Editing a minibinder against a bacterial L,D-transpeptidase domain

The target, a bacterial L,D-TPase catalytic domain-containing protein: MLDLVASLVVDLSDQKLTVYNSNHDVVRVIPVSTGKASTPTPIFDTKVFTKYRAVTLRGRTYTVPGVPYTMCVSANEAICMHAAPWQENAGKAFGVPRSNGCVRMPLAHARWLFENTPKGTPVSIQA

The starting design, a 65-residue minibinder with three helices and a C-terminal tail: SSLEEKERMIEYYIQQYQKENPDFAEAVAALEEDSEEAVEELLKHAGGFWELLGEDEDEFGIPLF

Here is the predicted structure of the unmutated complex.
Amino acid sequence: MLDLVASLVVDLSDQKLTVYNSNHDVVRVIPVSTGKASTPTPIFDTKVFTKYRAVTLRGRTYTVPGVPYTMCVSANEAICMHAAPWQENAGKAFGVPRSNGCVRMPLAHARWLFENTPKGTPVSIQA
Amino acid sequence: SSLEEKERMIEYYIQQYQKENPDFAEAVAALEEDSEEAVEELLKHAGGFWELLGEDEDEFGIPLF
């Protein structure tokens, strides 16, 4: 049986997330916004550890409620992939680094990816 | 530090927004249901919230994930 989503590659240089199926075909290329130079997204091979349809993300002194379609790719949940509707609402294009380290994507893509990506899916974050 | 001050201001505005917008606060609370209906209800009420956070990446790109 063909798995629609079998692995994910985040290309930091191109600001794209590529979705591969179990035949190694490209299913989708998603424009993303990863960490700014001052707060870079780390380069590493990992997997989807946790999934939240919507989550309150908490910093030290603030919280952002209702971040939709979040999939964390580090066990401590410091690095996650998610929708960024605040970025879309501001008219700021994806394909440019903007975050404090997470992988932001357009809402419709984040929903699709969330619905089709099992926990444990390999994720490679590359230069 | 300046970053810590910005983070405190963001938290204050988020808390004030929820006090002033009970439909949004209720939609956030309903997210515990982990359902598409809860997400759709949140998004229905979130437009003003996203405007509050803005998207000046110099000011909020660091505090937001």

The site on the target includes a largely nonpolar stretch from Tyr62 to Tyr69 and a helical patch around Pro85 and Trp86. It also carries several basic residues, among them Arg53, Arg60, Lys92, Arg104 and Arg111. All structures and outcomes here are computed, and none has been measured.

Each step edits the template, the best design so far, and is compared with it. Edits always refer to binder positions.

1. What does D34Y do in the loop between helices 2 and 3? Predicted binding is much weaker, and the edit is dropped. The binder's Asp34 forms a salt bridge with target Arg53, whereas the tyrosine variant cannot be placed reliably on the target. A bulky, neutral ring may be a poor substitute for a small acid beside this arginine.

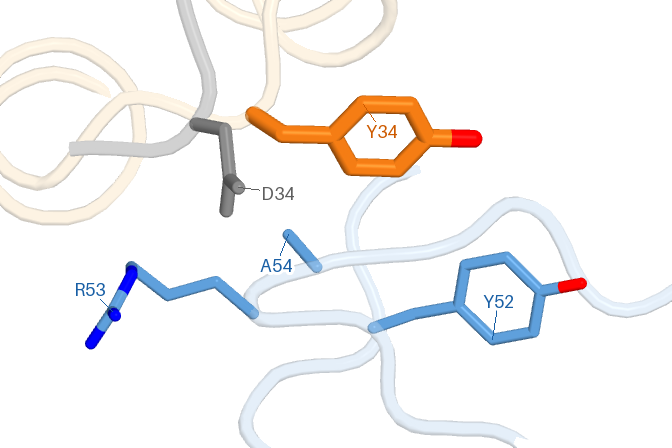
D34Y beside target Tyr52, Arg53 and Ala54, with the old side chain in gray, the new one in orange and target residues in blue. Dashes in these pictures mark polar contacts in a single prediction; the text goes by what most predictions agree on, which may be fewer bonds.

2. How does L43F, in helix 3, fare? This variant is expected to be a much stronger binder and becomes the template. Leu43 touches only Leu107 of the target, while Phe43 also reaches its Pro68 and Pro85. Farther along the helix, binder Glu57 and Asp58 gain salt bridges to target Arg104 and Lys92, and binder Leu53 takes over from Leu64 against the target's Trp86. Aromatic rings sit well against prolines, but the gain may owe as much to these wider adjustments.

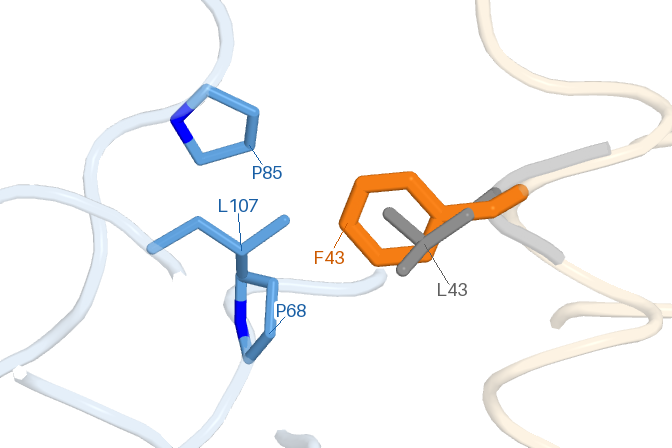
L43F with target Pro68, Pro85 and Leu107.

3. What follows from F49W, also in helix 3? The edit is predicted to be severely damaging, so Phe49 stays. Its ring rests on target Val64 and Pro65, and with tryptophan no dependable bound arrangement emerges. Both side chains are aromatic, which suggests that the trouble lies in the size or shape of the indole.

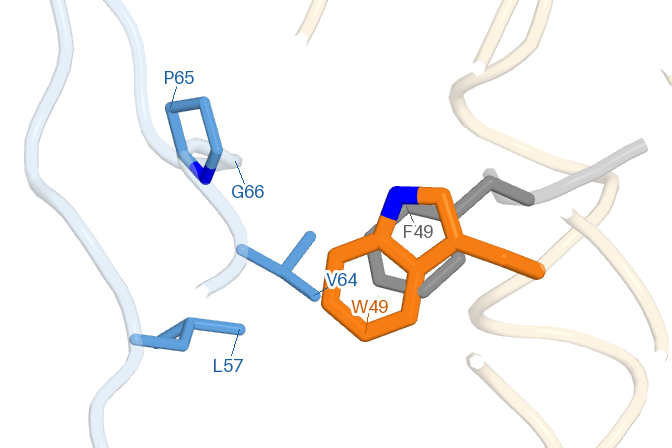
F49W with target Leu57, Val64, Pro65 and Gly66.

4. How does the design respond to V39F, near the start of helix 3? Predicted binding is weaker, and the template is unchanged. Val39 lies against target Arg53, and the phenylalanine extends to target Ala54, Pro68 and Tyr69 as well. However, binder Glu36 loses its hydrogen bond and packing with that same Tyr69. The ring may win its contacts by displacing a useful neighbor.

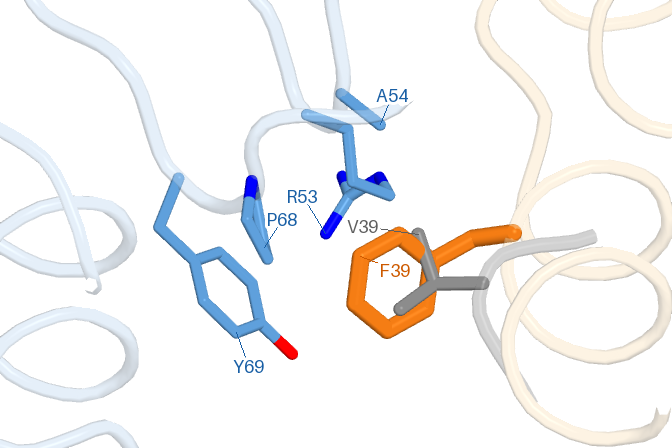
V39F with target Arg53, Ala54, Pro68 and Tyr69.

5. What about an acid at the same position, V39D? A much weaker binder is expected, and valine is retained. Although Val39 touches the target's positively charged Arg53, the aspartate variant has no trustworthy placement. The position probably calls for a compact nonpolar group, since partly burying a carboxylate carries a cost that a nearby arginine need not repay.

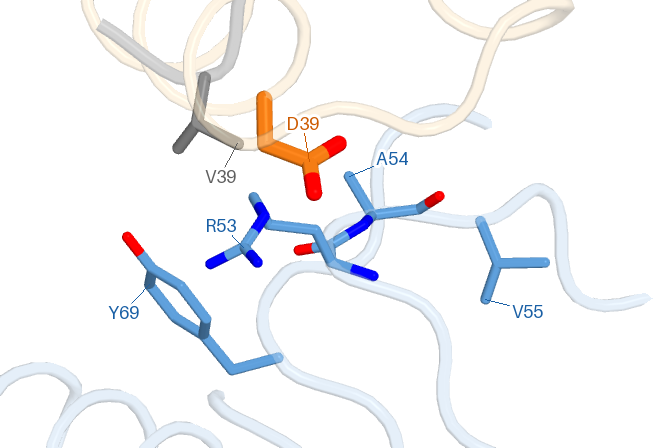
V39D laid onto the template's pose, with target Arg53, Ala54, Val55 and Tyr69.

6. What does the charge reversal E4R do at the start of helix 1? It is predicted to be tolerated, with no clear gain, and is not carried forward. In this template Glu4 only grazes target Thr61, and the arginine finds no lasting partner. A position this peripheral seems able to take either charge.

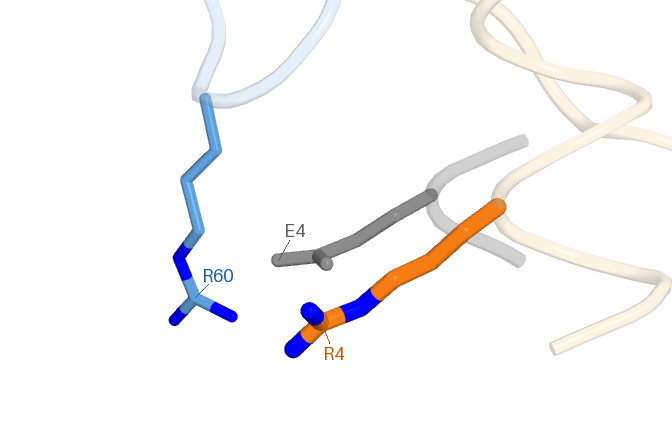
E4R with target Arg60.

7. What happens with F65Q, at the binder's last residue? Predicted binding is far weaker, and the edit is discarded. Phe65 nestles among target Leu57, Arg58, Gly59, Tyr62 and Val64, while its backbone hydrogen-bonds to target Arg104. Glutamine gives up that seat and merely brushes the target's Arg58, Gly59 and Ala78. Binder Ile10 gains contact with target Tyr62, but a polar amide apparently cannot anchor the tail in this greasy recess.

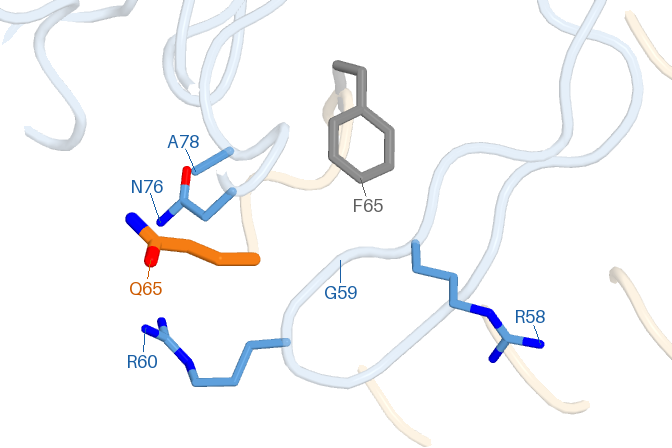
F65Q with the old binder laid onto the new pose, near target Arg58, Gly59, Arg60 and Ala78.

8. How does E4S/E36K/P63T, spanning helix 1, helix 3 and the tail, turn out? The combination is predicted to be highly damaging and is set aside. In the template, Glu4 skims target Thr61, Glu36 forms salt bridges with target Arg53 and Arg111, and Pro63 leans on target Lys36, Ser99 and Asn100. The variant yields no credible complex. Putting lysine between arginines is a plausible cause, but the three edits cannot be separated.

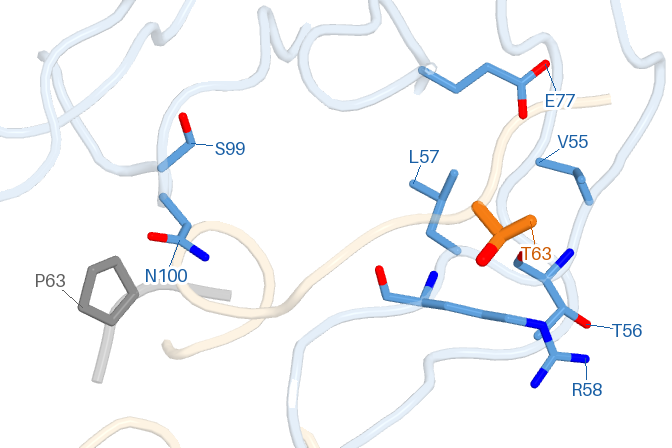
P63T, from the triple variant laid onto the template's pose, with target residues including Leu57, Arg58, Ser99 and Asn100.

9. What is the effect of E11T, in the middle of helix 1? The variant is expected to be a weaker binder, so Glu11 remains. Glutamate lies along target Tyr62 and hydrogen-bonds to the backbone of target Thr63. Threonine bonds to the target backbone at Thr61 and Thr63 but leaves the tyrosine, and binder Leu64 loses its backbone hydrogen bonds to target Asn100 and Arg104. Despite some new packing elsewhere, the shorter side chain may shift the binder at the tail's expense.

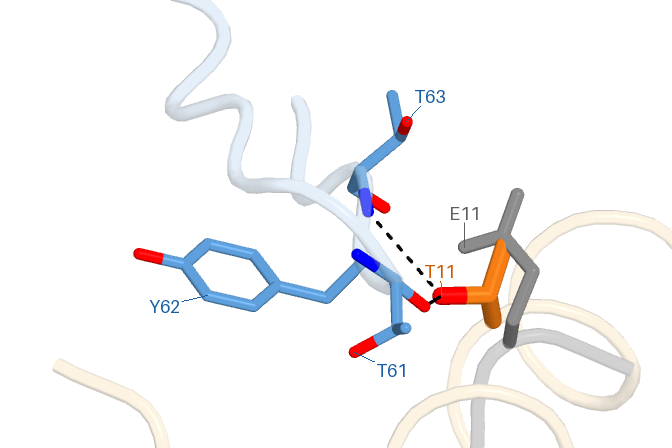
E11T with target Thr61, Tyr62 and Thr63.

10. What does P63G do in the tail? Predicted binding is stronger, and this design becomes the template. Pro63 presses on target Lys36, Ser99 and Asn100, whereas glycine makes only glancing contact with these and nearby residues. Elsewhere, binder Arg8 meets target Thr61, and binder Asp34 exchanges its salt bridge with target Arg53 for a hydrogen bond to that residue's backbone. The contacts do not clearly explain the gain, though glycine's flexibility may let the tail settle with less strain.

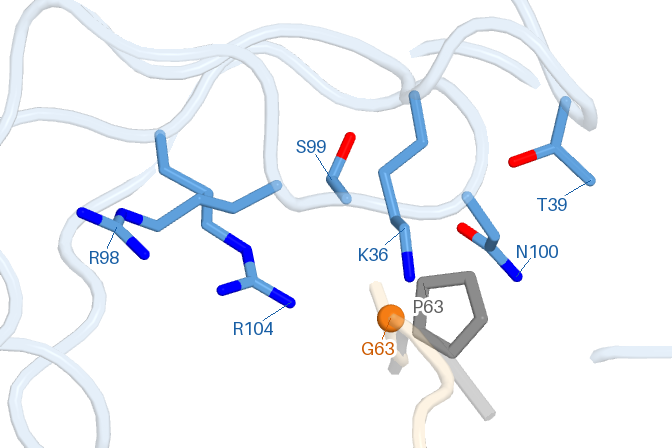
P63G with target Lys36, Arg98, Ser99, Asn100 and Arg104.

11. How does E7D, which shortens an acid in helix 1, fare? It is expected to give a much weaker binder and is rejected. Like Glu7, the aspartate hydrogen-bonds to target Thr61 and touches target Tyr62. Nearby, though, binder Glu4 loses the salt bridge it makes with target Arg60 in this template, and binder Arg8 leaves Thr61. Keeping the bond with a shorter side chain may reposition the helix, although this hardly accounts for so large an effect.

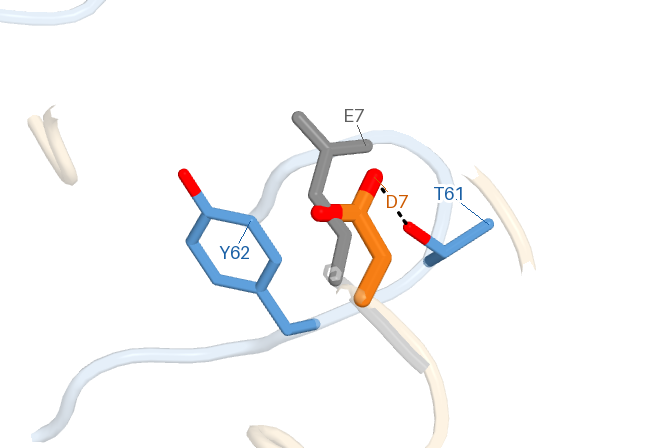
E7D with target Thr61 and Tyr62.

12. What comes of F65I, at the tip of the tail? Predicted binding is about the same, and the template keeps Phe65. Isoleucine preserves contact with target Leu57, Tyr62 and Val64, along with the backbone hydrogen bonds, while trading the target's Arg58 and Cys102 for its Val67, His82 and Trp86. Set beside the glutamine result, this suggests that hydrophobic character matters more here than an aromatic ring.

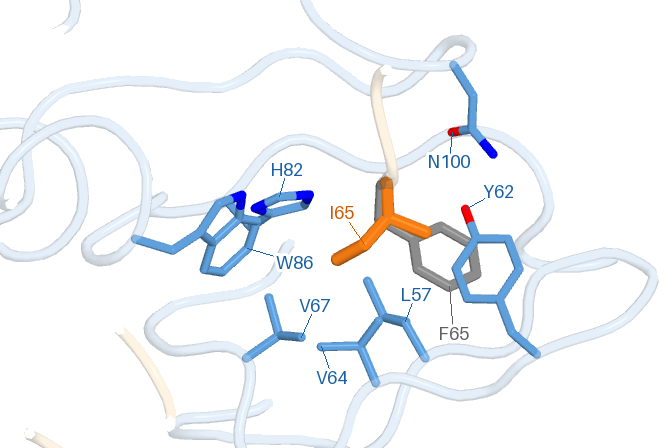
F65I with target Leu57, Tyr62, Val64, Val67, His82 and Trp86.

13. What if F43L restores the original leucine in helix 3? The reversal is predicted to be tolerated, but offers no advantage, so Phe43 stays. The ring covers target Pro68, Pro85 and Leu107, while leucine scarcely reaches Pro68. Meanwhile binder Val39 gains contact with target Tyr69, and the backbone of binder Phe65 bonds to target His82. These changes may compensate, and the contrast with step 2 suggests that a residue's value depends on the rest of the design.

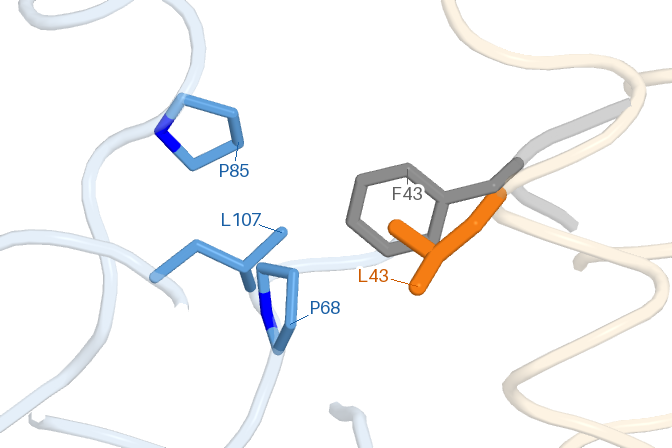
F43L with target Pro68, Pro85 and Leu107.

14. How does helix 2 take L31Y? Predicted binding is much weaker, and leucine is kept. Leu31 sits against the target's small Ala54, and the tyrosine variant does not settle into a convincing complex. So close to the target's strand, there is probably little room for a longer side chain with a polar tip.

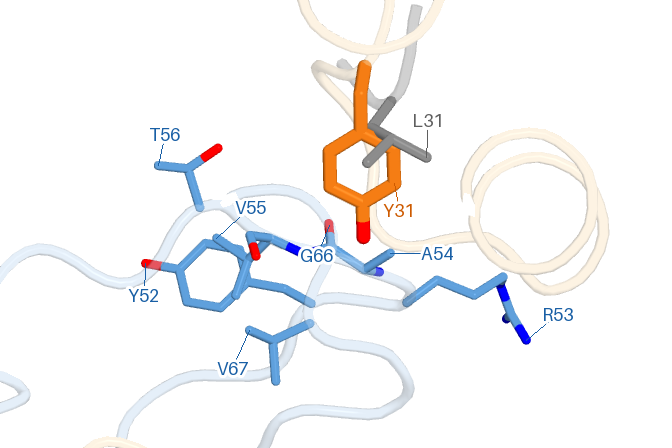
L31Y laid onto the template's pose, with target residues including Arg53, Ala54, Val55 and Gly66.

15. What does E36D change at the start of helix 3? Expected binding is essentially unchanged, and the edit is not adopted. Glu36 pairs with target Arg53 and Arg111 and hydrogen-bonds to target Tyr69. Of these, aspartate keeps only the Arg53 salt bridge, and it remains near the like charge of target Glu115. A negative charge beside Arg53 may be enough.

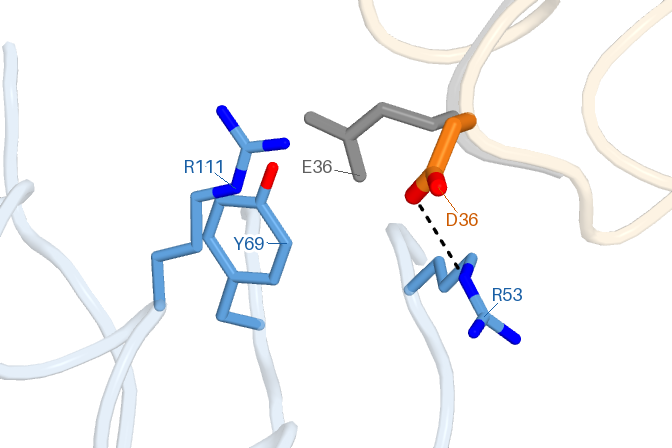
E36D with target Arg53, Tyr69 and Arg111.

16. What is the result of R8Y/E36Y/G63P, in helix 1, helix 3 and the tail? The variant is expected to be a far weaker binder, and the template stands. The edits replace Arg8 beside target Thr61, remove the acid facing target Arg53 and Arg111, and stiffen the tail again. No reliable placement is found, so the new contacts are unknown. As in step 8, the loss of the acid at binder position 36 is a suspect, but no single edit can be blamed.

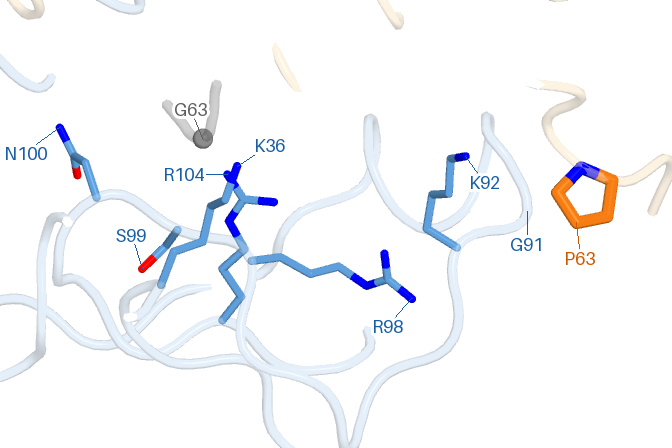
G63P, from the triple variant laid onto the template's pose, with target Lys36, Arg98, Ser99, Asn100 and Arg104.

17. How does L64W, in the tail, perform? It is predicted to be very damaging and is not kept. Leu64 touches target Tyr62, and its backbone hydrogen-bonds to target Asn100 and Arg104. Tryptophan adds contact with the target's Val64 and Trp86 but loses the Asn100 bond, while binder Arg8 comes away from target Thr61. The large ring may crowd the tail, though the contacts alone do not explain the size of the drop.

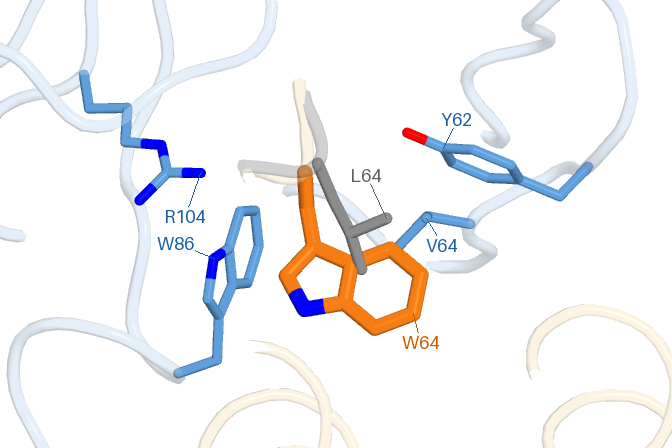
L64W with target Tyr62, Val64, Trp86 and Arg104.

18. What does Y17F/G54D/D56L do, with the first edit in helix 1 and the others in helix 3? The set is predicted to be advantageous, and all three edits enter the template. Gly54 only brushes target Trp86, whereas Asp54 rests on target Ala90 and forms a salt bridge with target Lys92. Binder positions 17 and 56 have no persistent target contact before or after. Binder Ile10 and Leu53 also gain packing on target Tyr62 and Val64, although the tail's backbone bond to target Asn100 is lost. The new salt bridge is an appealing explanation, but the other edits could contribute by influencing the binder's fold.

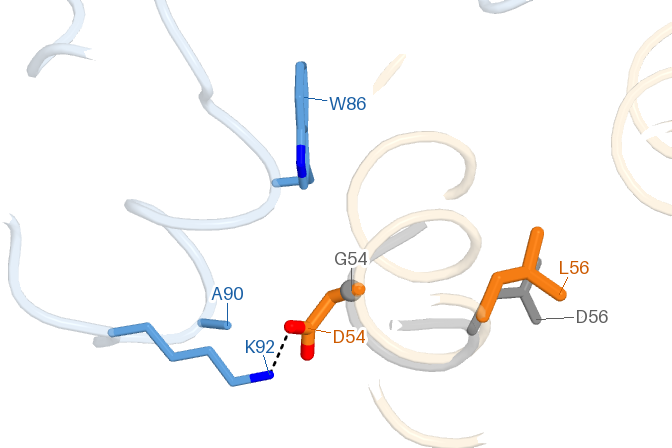
G54D and D56L with target Trp86, Ala90 and Lys92.

19. What happens when F43W enlarges the ring in helix 3? Predicted binding is weaker, and phenylalanine is retained. Tryptophan still touches target Pro68 and Leu107 but loses target Pro85, and binder Glu36 gives up its hydrogen bond and packing with target Tyr69. As with V39F, extra bulk on this face of the helix may disturb the neighboring fit.

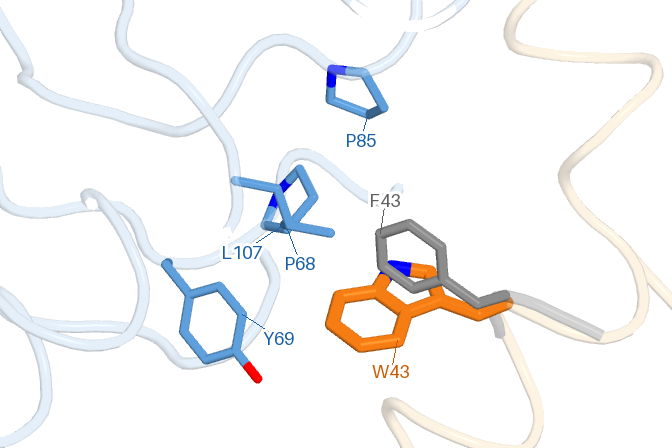
F43W with target Pro68, Tyr69, Pro85 and Leu107.

The best design is the template from step 18, which carries Y17F/L43F/G54D/D56L/P63G. It is expected to be a much stronger binder than the starting design, and its interface is predicted with confidence.

Its sequence: SSLEEKERMIEYYIQQFQKENPDFAEAVAALEEDSEEAVEELFKHAGGFWELLDELEDEFGIGLF

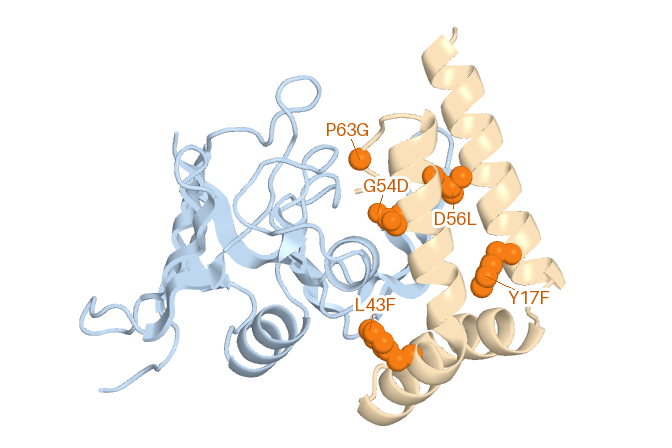
The final complex, with the target in pale blue, the binder in pale orange and side chains that differ from the start as orange spheres.

For this target, the predictions favor a hydrophobic center made of closely fitted side chains. Binder Leu31 meets target Ala54, Val39 meets target Arg53 and Tyr69, and Phe49 covers target Val64 and Pro65. Larger aromatics are disfavored at all three binder positions, as is an acid at 39. Binder position 43 faces target Pro68, Pro85 and Leu107 and suits phenylalanine, with leucine comparable once the tail carries Gly63 and tryptophan less suitable.

Around that center, the predictions favor acids facing the target's basic residues. That means keeping binder Asp34 and either glutamate or aspartate at 36 near target Arg53. Binder Asp54, Glu57 and Asp58 likewise face target Lys92 and Arg104, although none is tested alone. In helix 1, Glu7 and Glu11 suit the target's Thr61 to Thr63 stretch better than the shorter replacements tried, while binder position 4 is permissive.

In the binder's tail, the predictions favor glycine at 63, leucine over tryptophan at 64, and a hydrophobic anchor such as phenylalanine or isoleucine at 65. The main things to avoid are a polar group in that anchor's place and added bulk where a side chain already fits, since touching more of the target does not by itself mean stronger predicted binding.